Q: The target is the tRNA-binding domain of the phenylalanine--tRNA ligase beta subunit from Parasynechococcus marenigrum.

Target sequence: SARAKGVVVGFVKDREKHPNADKLSVCQVDIGSEESIQIVCGAKNVRAGLHVPVAMVGAELPAVNLTIKSGELRGVSSNGMICSLSELGLATESDGIAELDALTDELPALGAPVA

Starting nanobody sequence: EVQLVESGGGLVQPGRSLTLSCAASGFTVSDYFMGWYRQAPGKQRELVALIFDSYIIYADSVKGRFTISRDNAKNSIYLQMNSLRPEDTALYYCAKRTPDGGLFSPLGADYWGQGTQVTVSS

Here is the predicted structure of the unmutated complex.
């Protein structure tokens, strides 16, 4: 199957509740660049301290037939997506976003491609 | 009790249009990601379009042809399907998405309607 493009290793530096949506989190995610990117995430397992797969704006996710764009969700910008294994085509089912810390002892550098 | 009732499906010729409707009850549609998904015979269910607030996503295969919209007063979502192709033939589902997966995951829906059939055939 076609491979995801534009997905990199990120680190969730901060997670706060969305001010205007009870089930969403506003995350500051470090992908190895000078500035963090802000991502709105709906997963129940998102928390600060996680290494996660981050689909950047423009990323192509063939497993779910999506190209990621920036957006604004109830007044808060979101400039990427934190992915589950199923969204990456690496599992048929998944429960929440992928916690890379639990999947490997040898994490790639922040910003490195996630296969 | 949560209910999602789809309507508007049918048999149409290629190039024609249909509008699907989904009436929701038991929750407020504007509080959740709402979506249209479809499943053709022998294929996995796939996201067609997703809406939350002003944020809208389309599957690449329908972009430019389909439009999702929401009417908060009627607690409903719609899918305007233009320039229909035989490849759009599928059972179309309205879905309420919980935030259990990634924000835009088609696999995170916790309630589905029974679906409405769209058949595009000459």
């Amino acid at each position: 199957s076609a491979r995801a493009k534009g997905v990199v290793v990120g680190f969730v530096k901060d997670r706060e509740k969305h001010p205007n949506a009870d089930k969403l989190s506003v995350c500051q995610v470090d992908i190895g660049s000078e500035e963090s990117i802000q991502i709105v995430c709906g997963a129940k397992n998102v928390r600060a301290g996680l290494h996660v797969p981050v689909a950047m704006v423009g990323a192509e996710l063939p497993a779910v037939n999506l190209t990621i764009k920036s957006g604004e969700l109830r007044g808060v910008s979101s400039n990427g997506m934190i992915c589950s294994l199923s969204e990456l085509g690496l599992a048929t089912e998944s429960d929440g976003i992928a916690e890379l810390d639990a999947l490997t002892d040898e994490l790639p550098a922040l910003g490195a491609p996630v296969a | 009790e949560v209910q999602l009732v789809e309507s508007g499906g049918g048999l149409v010729q290629p190039g024609r249009s249909l509008t699907l409707s989904c009436a929701a009850s038991g929750f407020t549609v504007s509080d959740y990601f709402m979506g249209w998904y479809r499943q053709a015979p022998g294929k996995q269910r796939e996201l067609v379009a997703l809406i939350f607030d002003s944020y809208i996503i389309y599957a690449d295969s329908v972009k430019g042809r389909f439009t999702i919209s929401r009417d908060n007063a009627k607690n409903s979502i719609y899918l305007q399907m233009n320039s229909l192709r035989p490849e759009d033939t599928a059972l179309y589902y309205c879905a309420k998405r919980t935030p259990d997966g990634g924000l835009f995951s088609p696999l995170g829906a916790d309630y589905w309607g029974q679906g409405t059939q769209v058949t595009v055939s000459s």

A: Every structure and binding change here is a computational prediction, unconfirmed by measurement.

Q: The first round is p.Pro99Leu/p.Leu103Asn, in the binder's CDR3 loop. Pro99 touches target Lys23 and shares a backbone hydrogen bond with target Lys44, while Leu103 rests on target Val40. Does this do anything to binding at all?

A: Yes, it is predicted to weaken it, so the starting design remains the parent, the one further mutations build on. No reliable binding arrangement emerges. Losing proline's rigidity or leucine's nonpolar contact could be responsible.

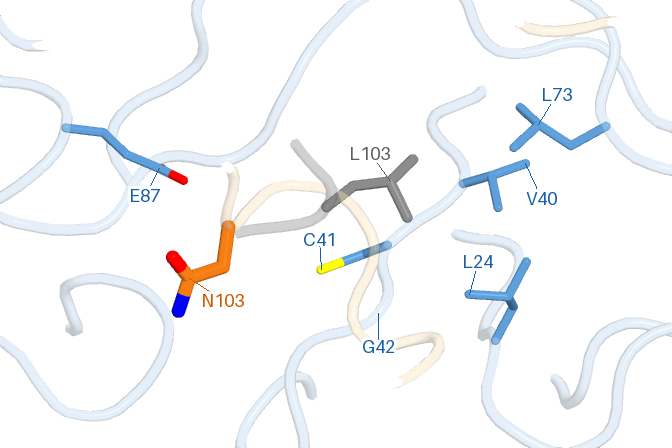
Binder p.Leu103Asn is overlaid on the parent's pose near target Val40 and Glu87, with the old side chain gray, the new one orange and target residues blue. The close-ups each come from a single predicted structure, whose polar contacts are dashed; the text goes by what most predictions agree on, which may be fewer bonds.

Q: In p.Ile56Glu/p.Leu103Glu, Leu103 changes along with CDR2's Ile56, whose backbone hydrogen-bonds to target Lys69. Can you tell me whether this damages the interface?

A: Yes, predicted binding suffers, and the binder's placement is uncertain. A charge beside the target's nonpolar Val40 may be costly, though neither mutation is isolated.

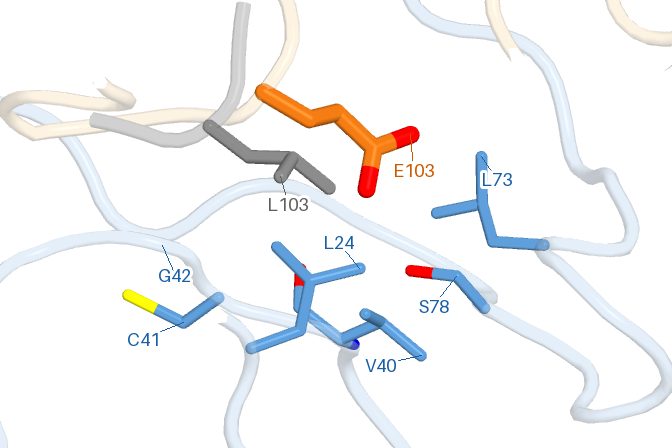
Binder p.Leu103Glu is shown with target Leu24, Val40 and Leu73.

Q: CDR1's Tyr32 touches and hydrogen-bonds to target Lys23, and CDR2's Ala59 touches target Asn65. Following p.Tyr32Ser/p.Ala59Ile, how does the binder compare with the parent?

A: It is predicted to bind better and becomes the parent. Ser32 has no lasting contact, Ile59 still meets Asn65, and binder Pro99 gains contact with target Leu24. Isoleucine may cover Asn65 more fully, or serine may let neighboring loops settle.

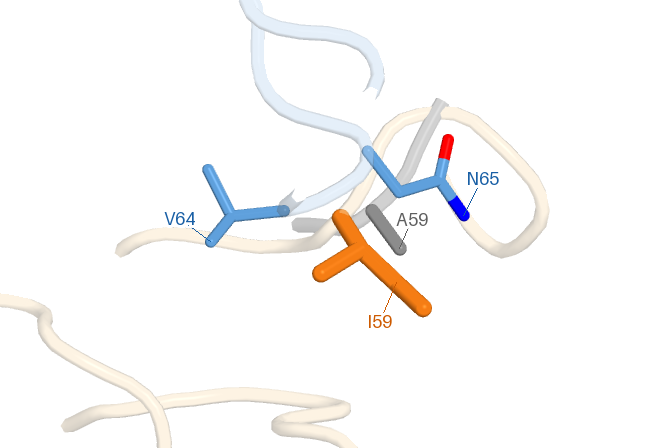
Binder p.Ala59Ile is shown beside target Val64 and Asn65.

Q: Does p.Ser30Pro/p.Ile57Phe affect binding? The backbone of CDR1's Ser30 hydrogen-bonds to target Arg74, and CDR2's Ile57 lies against target Leu66.

A: Yes, modelled binding weakens greatly, with no dependable pose. Proline could distort the backbone, or the phenyl ring could crowd Leu66.

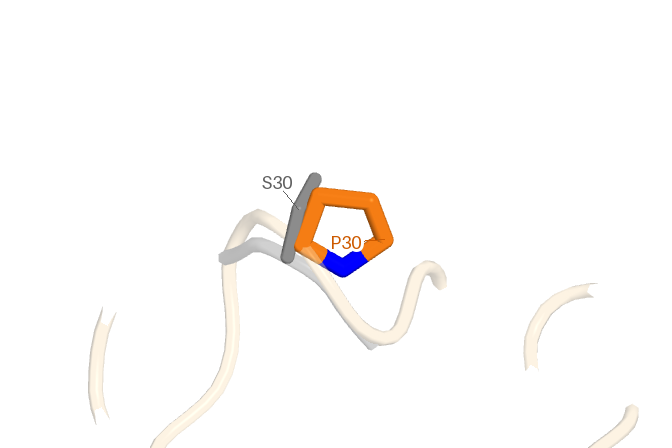
Binder p.Ser30Pro is overlaid on the parent's pose, with no target residue near enough to draw.

Q: CDR2's Asp53 leans on target Arg74, and CDR3's Leu107 on target Glu93. Does p.Asp53Asn/p.Leu107Ile damage the interface?

A: Yes, binding is expected to suffer badly, and the new contacts are unclear. Both swaps preserve size, but one removes a negative charge beside arginine and the other moves a branch closer to the backbone. Either might matter.

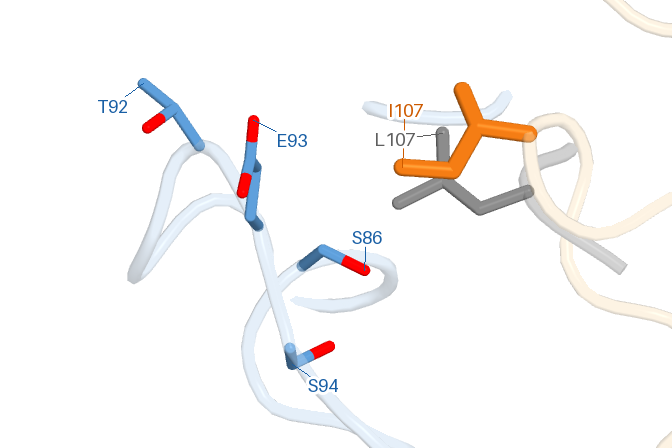
Binder p.Leu107Ile is overlaid on the parent's pose near target Ser86, Glu93 and Ser94.

Q: CDR2's Tyr55 lies against target Gly71 and Leu73, and Ile59 against target Asn65. How does p.Tyr55Leu/p.Ile59Leu compare with the parent?

A: It is predicted to bind far worse and cannot be placed reliably. Leucine is hydrophobic, but may match neither tyrosine's flat surface nor isoleucine's shape.

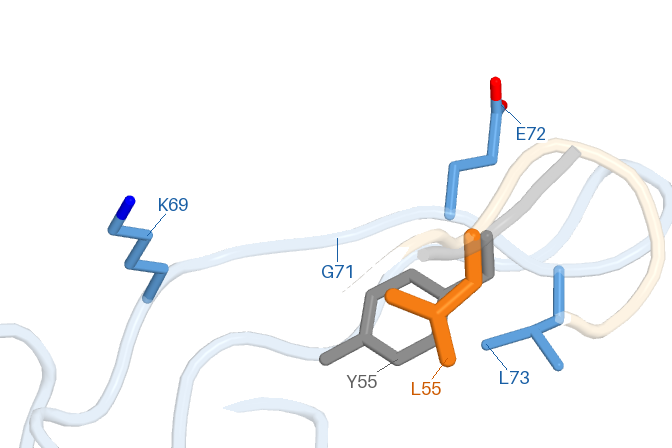
Binder p.Tyr55Leu is shown with target Lys69, Gly71 and Leu73.

Q: Does p.Ile59His alone, replacing the side chain against target Asn65, do anything to binding?

A: Yes, it sharply weakens predicted binding, leaving the pose unresolved. Since alanine and isoleucine are both accommodated, a polar ring may be a poor fit here.

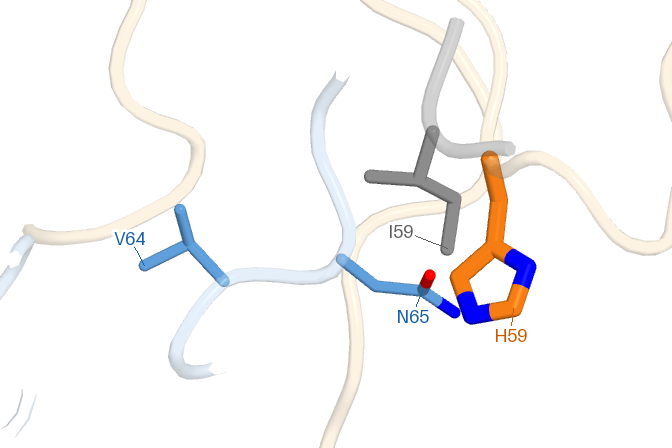
Binder p.Ile59His is shown beside target Val64 and Asn65.

Q: Binder Ser30 bonds to target Arg74 through its backbone, while CDR3's Gly101 only grazes the target around Gly42, Glu87 and Gly96. Would p.Ser30Gln/p.Gly101Arg damage the interface?

A: No, predicted binding benefits, and this becomes the parent. Gln30 keeps the backbone bond, and Arg101 reaches target Asp95. Binder Asp53 gains a salt bridge to Arg74, and binder Phe104 a backbone hydrogen bond to Glu87. A positive side chain plausibly suits the acidic loop around Asp95, although Gln30 may contribute.

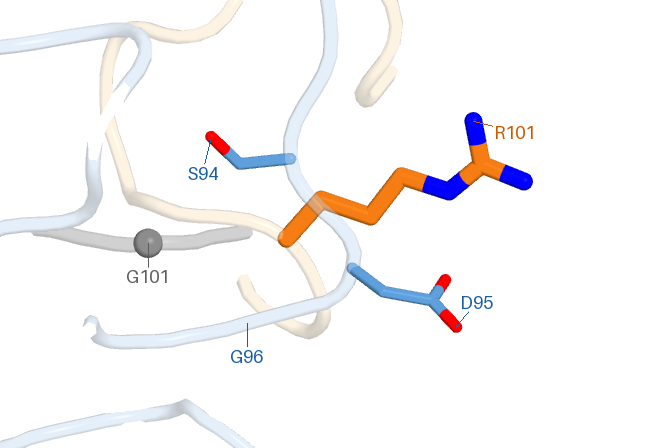
Binder p.Gly101Arg is shown near target Ser94, Asp95 and Gly96, with the old binder overlaid on the new pose.

Q: Binder Ser32 has no stable target contact. Following p.Ser32Tyr, which restores the original residue, how does binding compare?

A: It is computed to be worse. Tyr32 finds no steady partner either. Binder Tyr55 gains contact with target Gly71, but binder Asp53 loses its salt bridge and Arg101 its contact with target Asp95. The larger ring may act indirectly by shifting the loops.

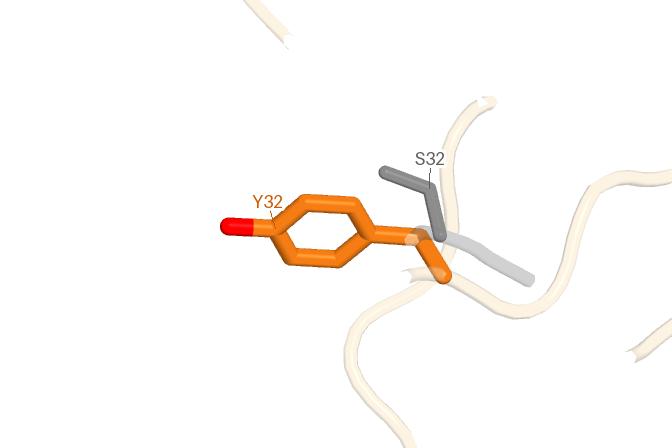
Binder p.Ser32Tyr is shown with no target residue close enough to draw.

Q: In CDR3, Asp100 forms a salt bridge with target Lys44. Phe104 sits against target Leu66 and Met81, and its backbone bonds to target Glu87. Does p.Asp100Ile/p.Phe104Arg change binding?

A: Yes, modelled binding is much weaker, with no trustworthy pose. Removing a charge pair and putting arginine on a nonpolar patch could both hurt.

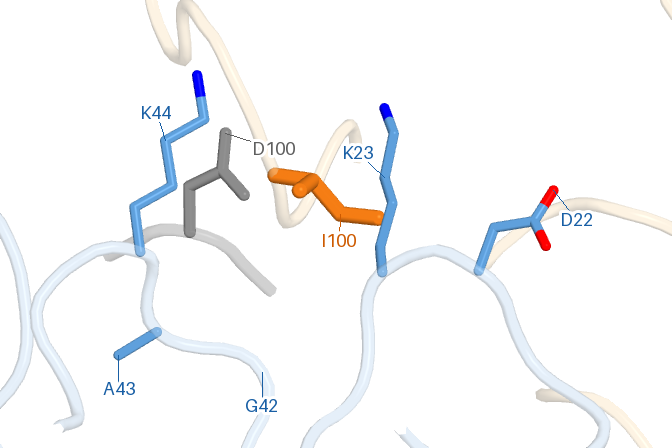
Binder p.Asp100Ile is overlaid on the parent's pose near target Lys23 and Lys44.

Q: Can you tell me whether p.Asp100Tyr/p.Arg101Ala harms the interface? These binder residues meet target Lys44 and Asp95, respectively.

A: Yes, binding is predicted to suffer heavily. The geometry is uncertain, but the loop probably misses the charges that complement those partners.

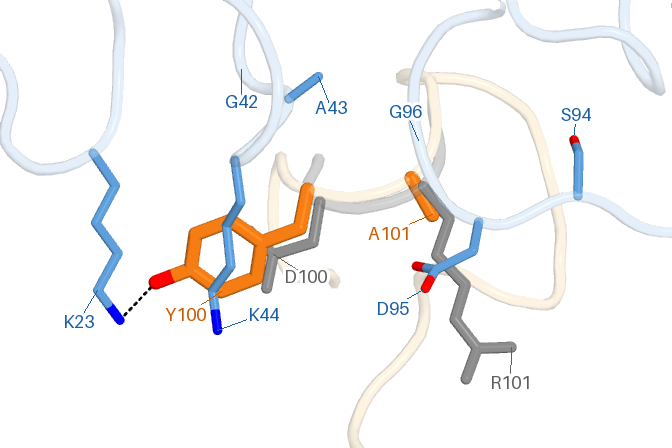
Binder p.Asp100Tyr/p.Arg101Ala is shown with target Lys23, Lys44 and Asp95.

Q: Following p.Arg101Lys, which replaces the arginine resting on target Asp95, how does the binder compare?

A: It is predicted to bind comparably, so the parent keeps arginine. Lys101 forms a salt bridge with Asp95, and binder Tyr55 picks up target Gly71. Either positive side chain appears to serve.

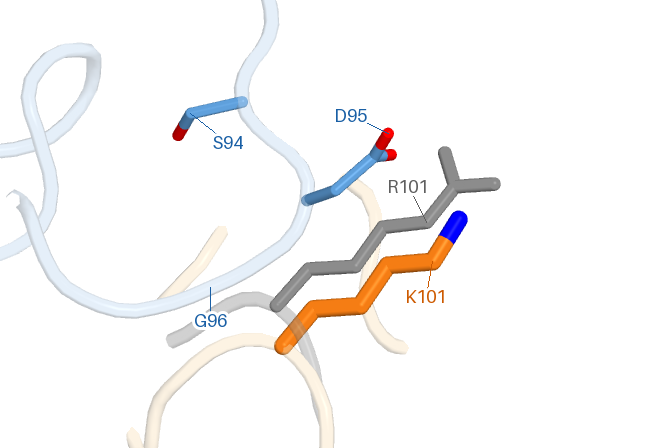
Binder p.Arg101Lys is shown with target Ser94, Asp95 and Gly96.

Q: Does p.Asp100Asn do anything to binding? The aspartate both touches target Lys44 and pairs with its charge.

A: Yes, it greatly weakens computed binding. Asn100 only brushes Lys44 and its surroundings, and binder Phe104 loses its bond to target Glu87. New contacts from binder Tyr55, Ile57 and Arg101 to target Gly71, Lys69 and Ser94, respectively, do not compensate. Asparagine is nearly aspartate's size, which points to the charge as important.

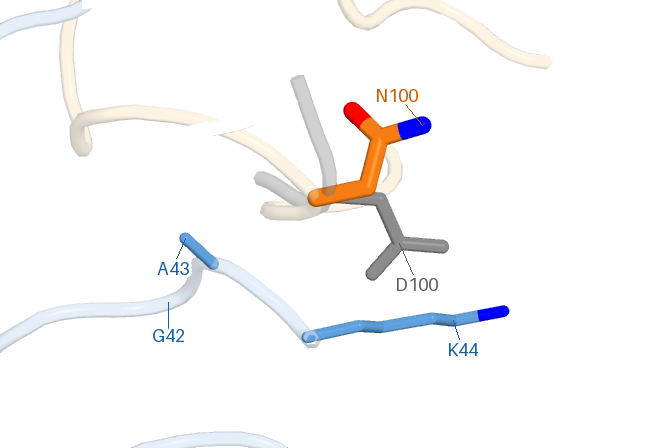
Binder p.Asp100Asn is shown with target Gly42, Ala43 and Lys44.

Q: Would p.Asp100Trp/p.Phe104Met damage the interface? It replaces the partner of target Lys44 and the ring against target Leu66 and Met81.

A: Yes, expected binding falls steeply, and no convincing arrangement appears. The missing charge might be enough to explain this, so methionine's own effect is unknown.

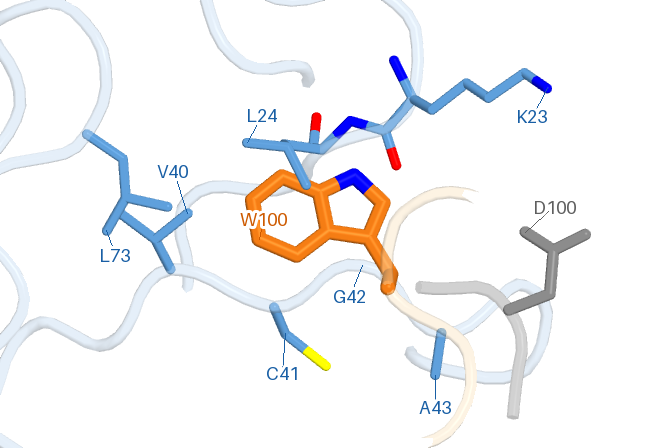
Binder p.Asp100Trp is overlaid on the parent's pose near target Lys23, Leu24 and Gly42.

Q: Binder Ser32 lacks a steady partner, and Leu107 touches target Glu93. Following p.Ser32Tyr/p.Leu107Asp, how does binding compare?

A: It is predicted to be better, and both mutations enter the parent. Tyr32 still has no stable contact. Asp107 stays against Glu93 and hydrogen-bonds to the backbone of target Ser94, a residue binder Arg101 now touches too. Because p.Ser32Tyr alone is unfavorable in the same parent, the gain points to Asp107. Its hydrogen bonding may outweigh repulsion from the similarly charged Glu93.

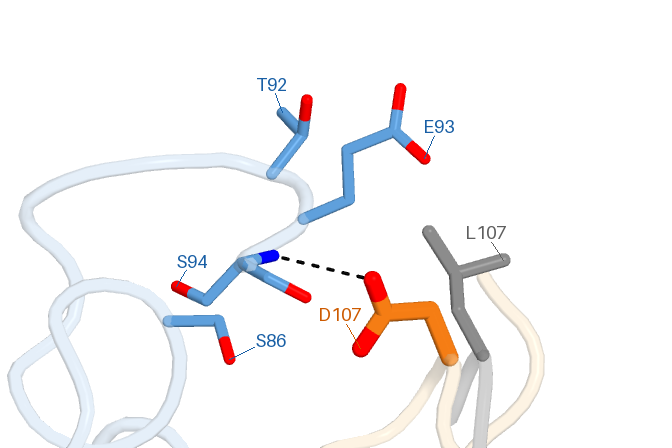
Binder p.Leu107Asp is shown with target Ser86, Glu93 and Ser94.

Q: Binder Leu103 now hydrogen-bonds through its backbone to target Glu87. Does p.Leu103Ile affect binding at all?

A: Yes, predicted binding is far weaker. Ile103 only skims target Val40, Gly42 and Glu87. Binder Pro99 gains contact with target Lys23, and binder Asp100 gains a backbone bond to target Gly42 but loses its salt bridge to target Lys44. Branching next to the backbone probably reshapes the loop.

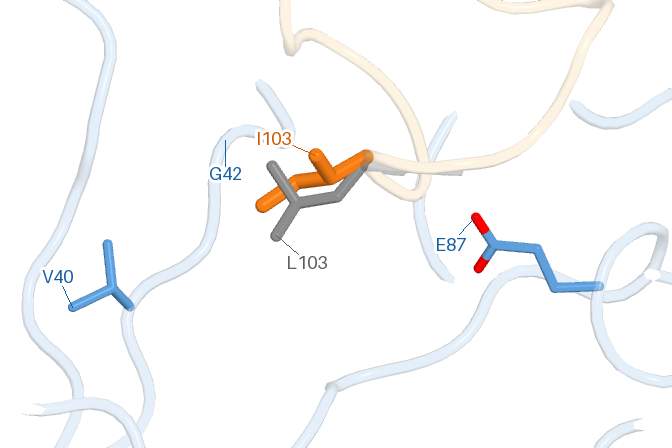
Binder p.Leu103Ile is shown with target Val40, Gly42 and Glu87.

Q: Binder Arg101 now lies against target Ser94 and Asp95. Does p.Arg101Lys damage this parent's interface?

A: No, modelled binding benefits, and lysine is carried forward. Lys101 touches Asp95. Binder Ser105 gains a hydrogen bond to target Ser84 and contact with target Glu87, while binder Pro106 meets target Val64. The same swap is neutral before Tyr32 and Asp107 arrive, so the smaller lysine may let the loop settle better in their presence.

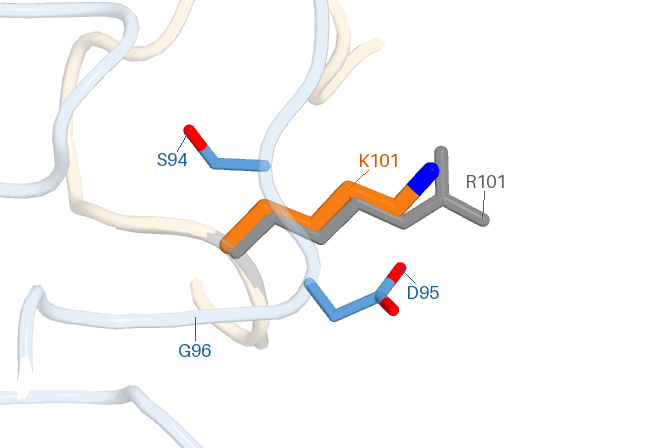
Binder p.Arg101Lys is shown beside target Ser94, Asp95 and Gly96.

Q: Binder Asp100 pairs with target Lys44, and Phe104 contacts target Leu66, Met81 and Glu87. Following p.Asp100Glu/p.Phe104Gly, how does the binder compare?

A: It is predicted to bind far worse. Glu100 still touches Lys44, but its salt bridge moves to target Lys23 and its backbone bonds to target Gly42. Gly104 keeps only the backbone bond to Glu87. Binder Asp53, Pro99 and Ser105 also lose interactions. The longer acid may displace the loop, or losing the ring may loosen it.

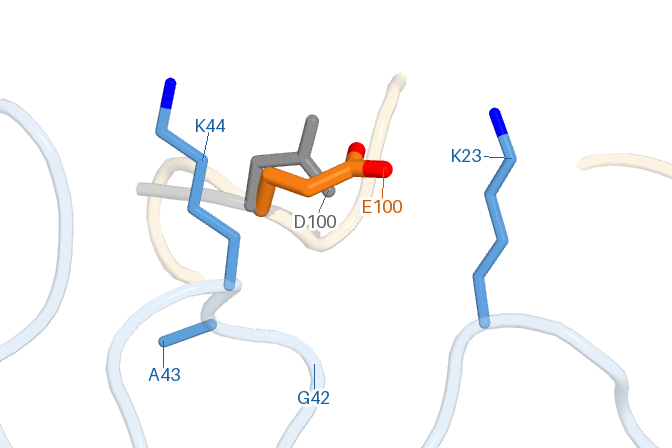
Binder p.Asp100Glu is shown with target Lys23, Gly42 and Lys44.

Q: Which design comes out best overall?

A: The one carrying p.Ser30Gln/p.Ala59Ile/p.Gly101Lys/p.Leu107Asp, with position 32 back to tyrosine. It is predicted to bind far better than the start, with a confidently modelled interface.

Its sequence: EVQLVESGGGLVQPGRSLTLSCAASGFTVQDYFMGWYRQAPGKQRELVALIFDSYIIYIDSVKGRFTISRDNAKNSIYLQMNSLRPEDTALYYCAKRTPDKGLFSPDGADYWGQGTQVTVSS

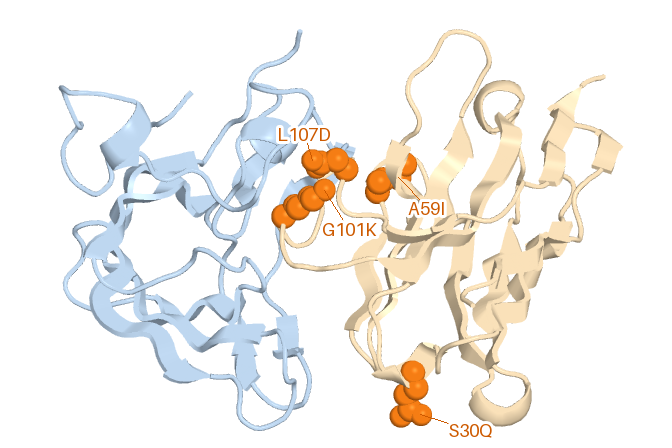
The whole final complex shows the target in pale blue and the binder in pale orange, with side chains that differ from the start as orange spheres.

Q: What does this target want from a binder?

A: The predictions favor a CDR3 with complementary charges: aspartate at 100 for target Lys44, and lysine or arginine at 101 for target Asp95, with lysine preferred in the best design. They also favor Asp107, which hydrogen-bonds to target Ser86 and Ser94. Between them, the backbone of binder residues 103 to 105 holds target Glu87, while Phe104 covers target Leu66 and Met81.

Outside CDR3, the favored design sets aromatic Phe33, Phe52 and Tyr55 on the target's Leu24 and Leu73 patch, and acidic Asp53 against target Arg74. Nonpolar Ile57 and Ile59 meet target Leu66 and Asn65, while framework Asp60 and Ser61 hydrogen-bond to that strand.

The predictions argue most directly against removing the charge at binder position 100, histidine at 59 and isoleucine at 103. Replacing Asp53, Tyr55, Ile57, Pro99 or Phe104, or putting proline at 30, also looks risky, though that evidence comes only from paired mutations.